The starting design is an antibody Fv that sits on its target, an EfeO-type cupredoxin-like domain-containing protein from unclassified Elusimicrobiota, with both chains in contact. The structures here are computed models, and every binding outcome is a prediction drawn from them rather than a measurement.

Target sequence: MNKLWVFFAVLLTVNLANAADMEFTVVAIESEGAKFWIPGSLIVKKGSKVKINRVNAIKSEPNTHGYAIDEFGIKQVIARGEPKAVTFTADKTGLFAIYCHQHPKHIGGQLLVIDK

Starting Fv: VH: DVQLQESGPSLVKPSQTLSLTCSVTGDSITRNSWSWIRKFPGNRLEYMGYVLTDGDAEYNPSLKSRISITRDTSKNQYYLDLNSVTTEDTATYYCANLELDYWGQGTLVTVSA VL: DIVLTQSPATLSVTPGNSVSLSCRASQSVAKQLHWYQQKSHESPRLLIKFIDKLESGIPSRFSGSGSGTDFTLSINSVETEDFGMYFCQQDRGNLYTFGGGTKLEIK

This is the structural model for those sequences.
Amino acid sequence: MNKLWVFFAVLLTVNLANAADMEFTVVAIESEGAKFWIPGSLIVKKGSKVKINRVNAIKSEPNTHGYAIDEFGIKQVIARGEPKAVTFTADKTGLFAIYCHQHPKHIGGQLLVIDK
Amino acid sequence: DVQLQESGPSLVKPSQTLSLTCSVTGDSITRNSWSWIRKFPGNRLEYMGYVLTDGDAEYNPSLKSRISITRDTSKNQYYLDLNSVTTEDTATYYCANLELDYWGQGTLVTVSA
Amino acid sequence: DIVLTQSPATLSVTPGNSVSLSCRASQSVAKQLHWYQQKSHESPRLLIKFIDKLESGIPSRFSGSGSGTDFTLSINSVETEDFGMYFCQQDRGNLYTFGGGTKLEIK
């Protein structure tokens, strides 16, 4: 008996010409024992007001996953079924780690801020 | 509204184990990681370590040989055990969440013969 | 370990005057610098997260500034309720350290 797994890719819509607002949704998932945020990489323009919606869809325990970007003062715990948003201004260029502060060994991601 | 309260002995003899309990109300302890901090006479704060959401723990290296942090999810409590105490372990002990925005009231533990 | 050095150790002030408390980190803590107040017989109280974000319920006479390794807590027009200990704390990369504290006392 074969179950067909339909993977819904969450496509992030980036406003390419808009320096005012950029909005992302990232989802915490578990695959092959690893817990991580997807998409793991975000790209924004310097000066953008950025909103990141965090949704935890991890089914196993523990039912929380951390979301931290030290360079922009972001560090929050996201529980399954309790989404949280964060807004910040991307006021410096560079490549910045996105990580789980509750389990630093989990697969991390990155935020790239480019200077056009 | 998350609340934390420390409990345990206020006096411990040298060479014994200091054992403290943190009781958490207003949230399940499985939803965060939880810290122990102490304040020495003279107002120095030391971060001691934390228990992770899966029950593993991370410790300040200066304490690693004598500290244990554990939890009981059925009681919504987590624990500090500090072995082989000396008078230099006299301090006010605090429990807190990992992000340090919720703190217990603190409990003074004196280590004296 | 990241060492946080607070200065001065003690600061005496007449109520109504303004003060600045310094916290210096041995290496960059990015934005992961927070300020706490602790009055006698109380638990530490979070004042400011992430250098300059004032916590809900904290009076606007408190403000934070700085970047990287050099940080300041400012109290504009000190009130009698402000006397006590002030600590900076950093959590960059989930590594937790506190400054040695500044005691704010009445002159």

Numbering runs sequentially along each chain and follows no antibody scheme. Light-chain CDR-L1 and CDR-L3 gather around the target's acidic loop at Asp70 and Glu71, while light-chain Asp91 forms a salt bridge with Lys75 on a neighboring target strand. The heavy chain covers the target's loop from His101 to His103 and reaches its Pro62, Thr64 and Glu82. Each variant is made from, and compared with, the best design so far, which I call the reference.

Mutating light-chain Gly93 to Asn, in CDR-L3, gives a much poorer predicted binder. The glycine hydrogen-bonds through its backbone to the target's Asp70, and the variant has no reliable pose. Asparagine has the same backbone groups, so the old contact alone doesn't explain the loss.

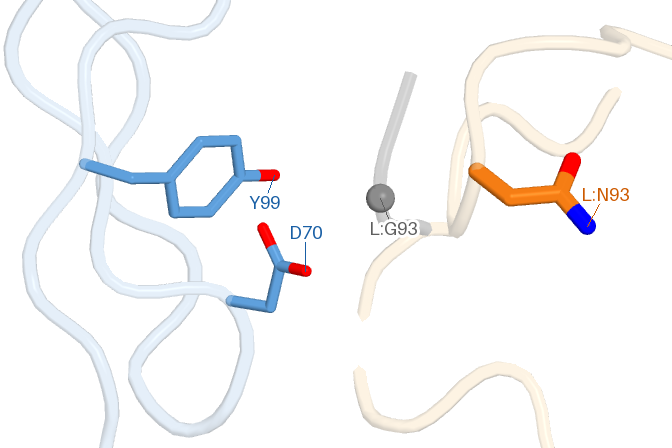
Light-chain Gly93 to Asn near the target's Asp70 and Tyr99, with the old side chain in gray, the new one in orange and target residues in blue. In every panel, a dashed line is a polar contact in that particular model; the text follows the consensus of the predictions, so the two can differ.

With heavy-chain Glu99 to Ile, in CDR-H3, the Fv is a far poorer predicted binder. Glutamate hydrogen-bonds to the target's His101, which isoleucine's hydrocarbon side chain cannot do. Losing that polar partner may be why the model finds no convincing placement.

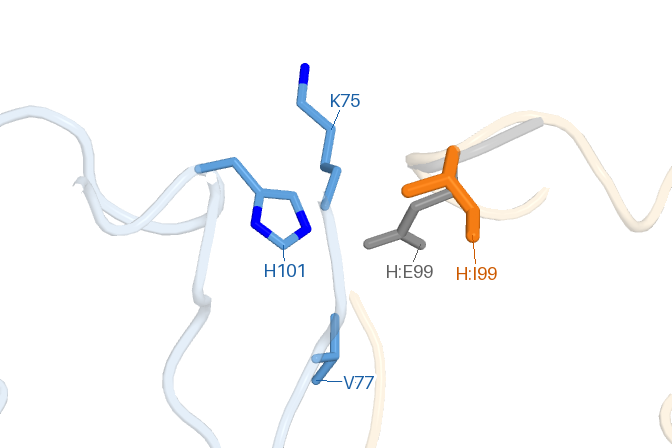
Heavy-chain Glu99 to Ile, laid onto the reference pose, with the target's Lys75, Val77 and His101.

Light-chain Gly93 to Ile makes a much poorer predicted binder. The pose that held the backbone hydrogen bond to the target's Asp70 becomes uncertain. A branched side chain might suit this turn badly, though there are no dependable new contacts to check that against.

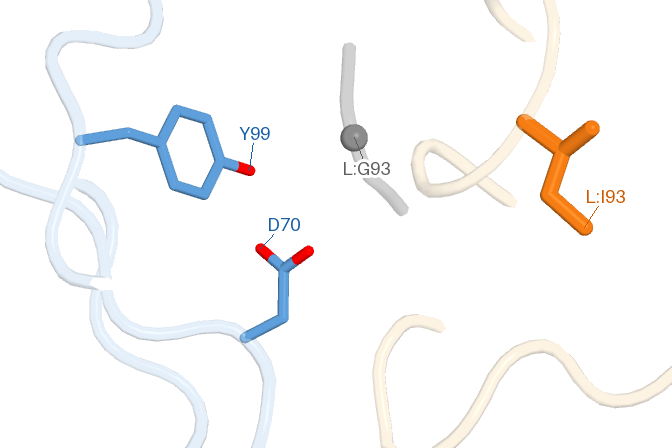
Light-chain Gly93 to Ile, laid onto the reference pose, beside the target's Asp70 and Tyr99.

Changing heavy-chain Thr53 to Asn, in CDR-H2, leaves an about equally good predicted binder. Threonine rests against the target's Pro62 and His103 and hydrogen-bonds to the latter. Asparagine keeps Pro62 but bonds to the target's Thr64 and Gln102 instead, which looks like an even trade of polar partners. The reference keeps threonine.

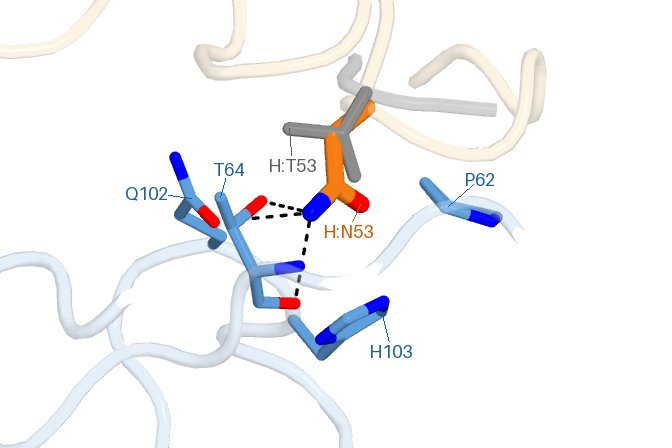
Heavy-chain Thr53 to Asn among the target's Pro62, Thr64, Gln102 and His103.

The variant with light-chain Arg92 to Gln, in CDR-L3, is a far poorer predicted binder. Arginine lies against the target's Asp70 and forms a salt bridge with its Glu71, whereas the glutamine variant cannot be placed with confidence. Glutamine is both shorter and neutral, so this doesn't tell us whether reach, contact surface or charge matters.

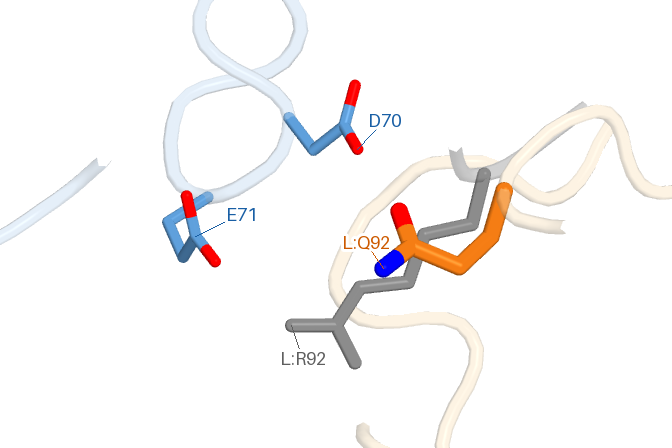
Light-chain Arg92 to Gln, laid onto the reference pose, with the target's Asp70 and Glu71.

Pairing light-chain Phe50 to Gly, in CDR-L2, with light-chain Gly93 to Phe yields a comparable predicted binder. The ring's contact with the target's Gly73 and the backbone bond to its Asp70 both go, and neither new residue touches the target consistently. Light-chain Gln32 gains contact with the target's Gly73 and a hydrogen bond to its Ile74 backbone, perhaps compensating. Neither mutation is kept, but position 93 can evidently hold a large residue in some settings.

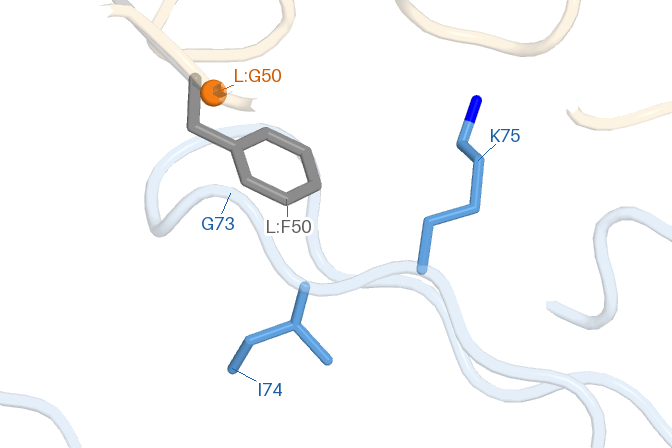
Light-chain Phe50 to Gly beside the target's Gly73, Ile74 and Lys75.

Heavy-chain Leu98 to Tyr, in CDR-H3, produces a much poorer predicted binder. Leucine nestles against the target's His101 and Gln102, and with tyrosine no trustworthy pose emerges. My guess is that the longer, rigid ring doesn't fit that space.

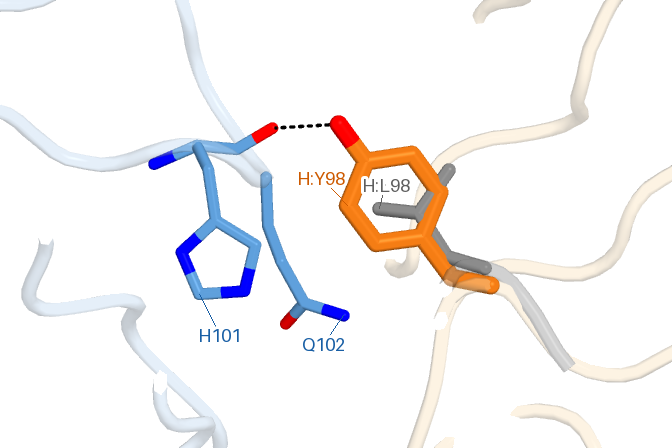
Heavy-chain Leu98 to Tyr next to the target's His101 and Gln102.

After light-chain Lys31 to Phe, in CDR-L1, the design is a poorer predicted binder. Lysine makes a backbone-to-backbone hydrogen bond with the target's Asp70 and touches its Glu71 and Phe72, but also lies near the like-charged target Lys92. Phenylalanine would remove that repulsion, yet leaves the pose in doubt. A flexible, positive side chain may be worth more beside this acidic loop.

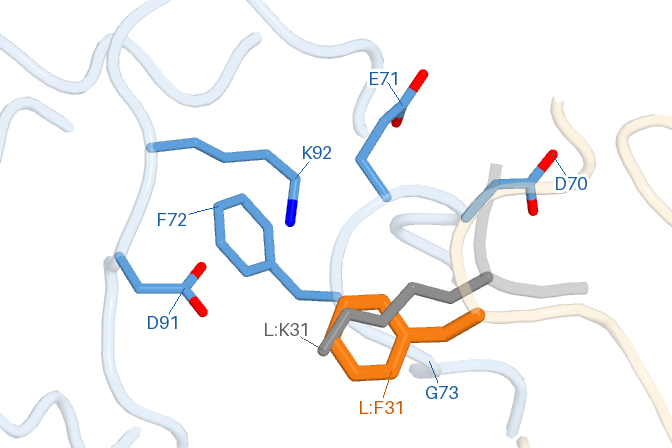
Light-chain Lys31 to Phe with the target's Asp70, Glu71, Phe72, Gly73, Asp91 and Lys92.

Taking heavy-chain Thr53 to His results in a far poorer predicted binder. Threonine's contacts with the target's Pro62 and His103 give way to an unresolved pose. Since asparagine is tolerated, the ring's bulk could be harder to accommodate, though that is only an inference.

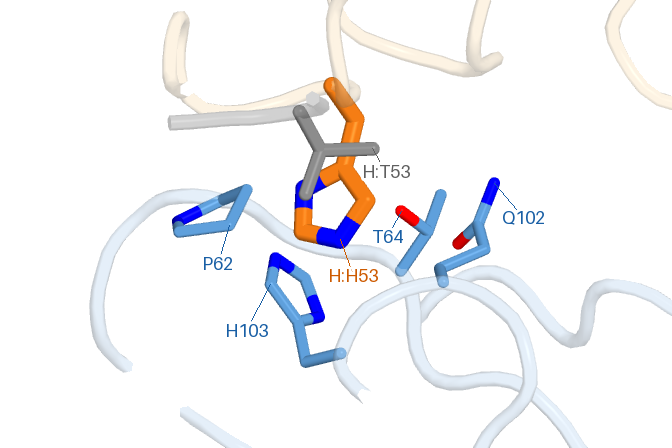
Heavy-chain Thr53 to His, laid onto the reference pose, near the target's Pro62, Thr64, Gln102 and His103.

Together, heavy-chain Asp54 to Leu, in CDR-H2, and light-chain Phe50 to Trp make a much poorer predicted binder. The original residues touch the target's Pro62 and Gly73, respectively, and the variant settles into no credible pose. One mutation removes a charge and the other enlarges a ring, and either could be responsible.

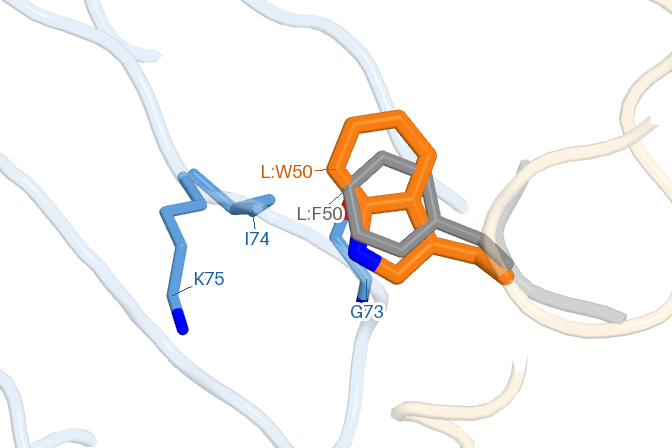
Light-chain Phe50 to Trp, laid onto the reference pose, with the target's Gly73, Ile74 and Lys75.

Combining light-chain Ala30 to Gly, in CDR-L1, with light-chain Gly93 to Arg gives a better predicted binder. Alanine sits against the target's Asp70 and Glu71, which glycine only grazes. Arginine keeps the backbone bond to Asp70, adds one to the target's Tyr99 and leans on that residue. Elsewhere, heavy-chain Leu52 meets the target's Pro104, and light-chain Lys31 is no longer close to the target's Lys92. A positive charge plausibly suits this acidic neighborhood, but the mutations can't be credited separately. Both enter the reference.

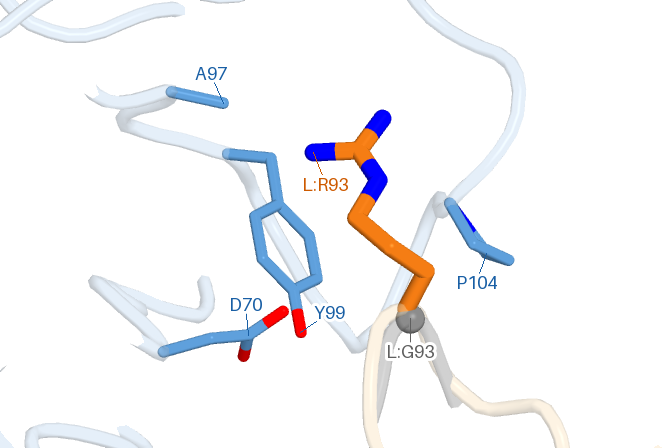
Light-chain Gly93 to Arg with the target's Asp70, Ala97, Tyr99 and Pro104.

Heavy-chain Ser33 to Ile, in CDR-H1, plus light-chain Asp91 to Glu, in CDR-L3, is a far poorer predicted binder. Serine only brushes the target's Gln102, while aspartate holds the target's Lys75 through packing, a backbone hydrogen bond and a salt bridge. The variant has no dependable pose. A longer acid could misalign that pairing, or isoleucine could crowd its surroundings.

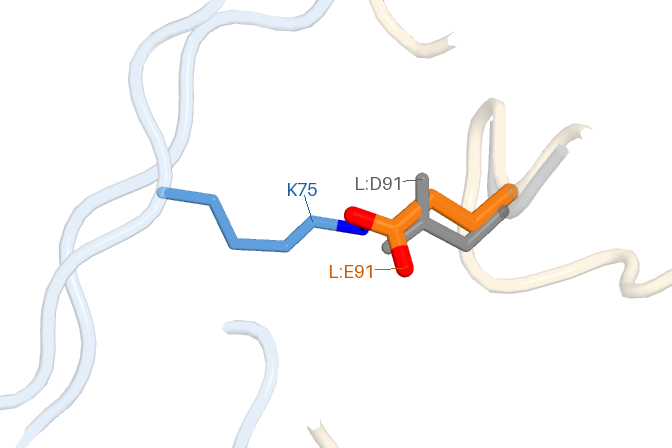
Light-chain Asp91 to Glu beside the target's Lys75.

With light-chain Gln32 to Met, in CDR-L1, we get a better predicted binder. Glutamine touches and hydrogen-bonds to the target's Asp70. Methionine gives up the bond but lies across the target's Asp70, Gly73 and Lys75, while light-chain Asp91 stops packing against that lysine. Glycine leaves backbone exposed and lysine has a long hydrocarbon stem, so a flexible nonpolar side chain probably suits this patch. Met32 joins the reference.

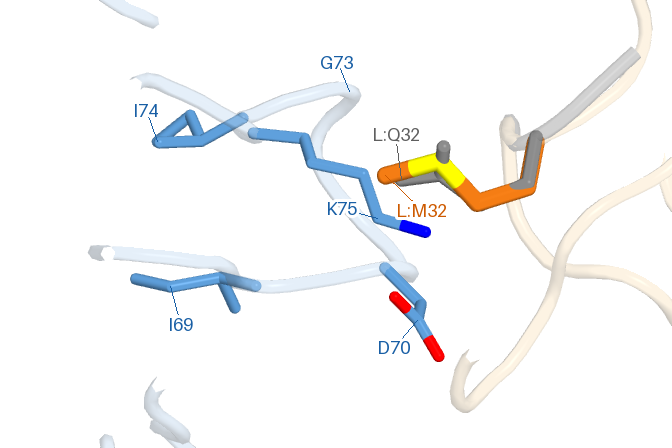
Light-chain Gln32 to Met with the target's Ile69, Asp70, Gly73, Ile74 and Lys75.

Light-chain Leu95 to Lys, in CDR-L3, is neither a better nor a poorer predicted binder to any clear degree. Neither residue makes lasting contact with the target, so the added charge presumably has nothing to act on. Leucine stays.

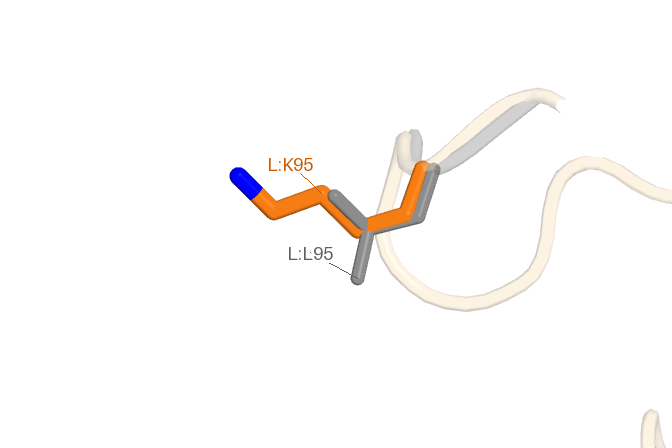
Light-chain Leu95 to Lys, with no target residue near enough to draw.

Mutating light-chain Lys31 to Tyr gives a poorer predicted binder. Tyrosine retains the backbone bond to the target's Asp70 and the contacts with its Phe72 and Gly73, and adds its Glu71. Light-chain Arg93 even gains salt bridges to the target's Asp70 and Glu71. The contacts therefore don't explain the drop, although phenylalanine's result also suggests a preference for lysine over a ring.

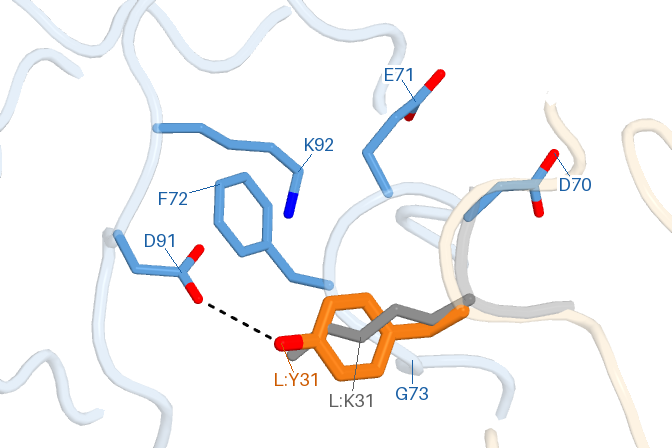
Light-chain Lys31 to Tyr with the target's Asp70, Glu71, Phe72, Gly73, Asp91 and Lys92.

The variant carrying light-chain Asn94 to Trp, in CDR-L3, is a much poorer predicted binder. Asparagine hydrogen-bonds to the target's Lys75 and to the backbone of its His101, whereas tryptophan finds no stable contact. Light-chain Arg92 gains a salt bridge to the target's Asp70, but light-chain Arg93 loses its backbone bond there, and heavy-chain Ser33 loses a bond to the target's Gln102. The large ring seems to disturb the interface beyond its own position.

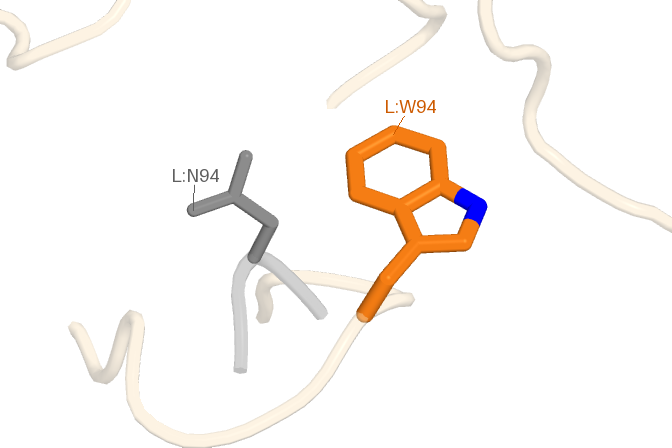
Light-chain Asn94 to Trp, with the reference laid onto the variant's pose and no target residue near enough to draw.

Heavy-chain Thr53 to His together with heavy-chain Glu99 to Gln makes a poorer predicted binder. Threonine here touches the target's Pro62 and Gln102. Histidine extends that to its Thr64 and His103 and hydrogen-bonds to Thr64 and Gln102, so the ring can fit in this setting. Glutamine, however, loses glutamate's hydrogen bond to the target's His101 and only skims that residue and Val77. That loss may matter, but histidine fared badly alone in the starting design, so neither mutation can be singled out.

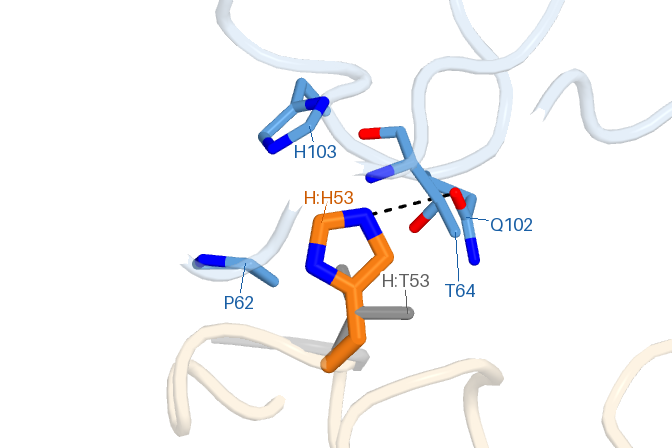
Heavy-chain Thr53 to His among the target's Pro62, Thr64, Gln102 and His103.

Changing light-chain Arg92 to Tyr gives a better predicted binder. Arginine's salt bridge with the target's Glu71 becomes a hydrogen bond, and tyrosine lies against both Glu71 and the target's Asp70. Light-chain Arg93 now forms salt bridges with both acids. Given glutamine's earlier result, position 92 seems to need reach and surface more than charge, at least with an arginine next door. Tyr92 is carried forward.

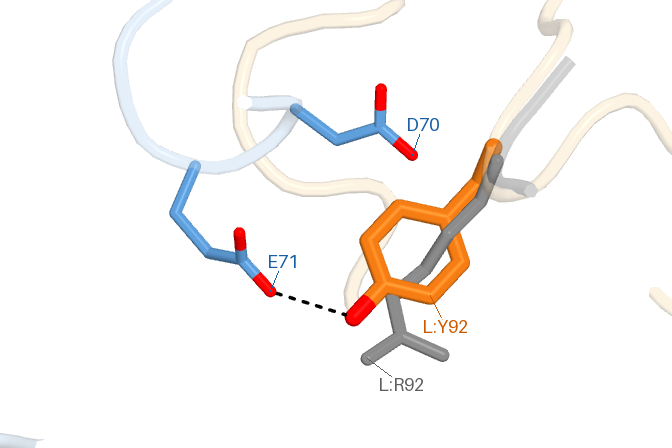
Light-chain Arg92 to Tyr beside the target's Asp70 and Glu71.

That variant is the best overall, a much better predicted binder than the start, with a confidently modeled interface. Its mutations are all in the light chain: Ala30 to Gly, Gln32 to Met, Arg92 to Tyr and Gly93 to Arg.

Final Fv: VH: DVQLQESGPSLVKPSQTLSLTCSVTGDSITRNSWSWIRKFPGNRLEYMGYVLTDGDAEYNPSLKSRISITRDTSKNQYYLDLNSVTTEDTATYYCANLELDYWGQGTLVTVSA VL: DIVLTQSPATLSVTPGNSVSLSCRASQSVGKMLHWYQQKSHESPRLLIKFIDKLESGIPSRFSGSGSGTDFTLSINSVETEDFGMYFCQQDYRNLYTFGGGTKLEIK

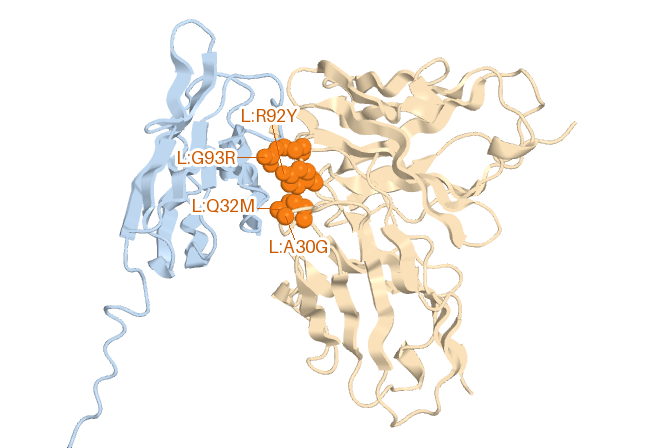
The whole final complex, with the target in pale blue, the binder in pale orange and side chains that differ from the start as orange spheres.

For this target, the predictions favor surrounding its Asp70 and Glu71 with a broad, hydrogen-bonding ring at light-chain 92, arginine at light-chain 93 (tested only alongside Gly30) and lysine at light-chain 31, with backbone bonds to Asp70 intact. Over the target's Gly73 and Lys75 they favor flexible, nonpolar light-chain Met32, with light-chain Phe50 alongside and light-chain Asp91 supplying the countercharge. At the target's His101 they favor keeping heavy-chain Leu98 for packing, and heavy-chain Glu99 and light-chain Asn94 for hydrogen bonds. Heavy-chain 53 does best small and polar. In the final model, heavy-chain Arg31 and Glu58 also pair with the target's Glu82 and Lys105, though neither was varied.

The predictions argue against aromatic rings at light-chain 31 and 94 or heavy-chain 98, histidine at heavy-chain 53, isoleucine at heavy-chain 99, glutamine at light-chain 92, and asparagine or isoleucine at light-chain 93.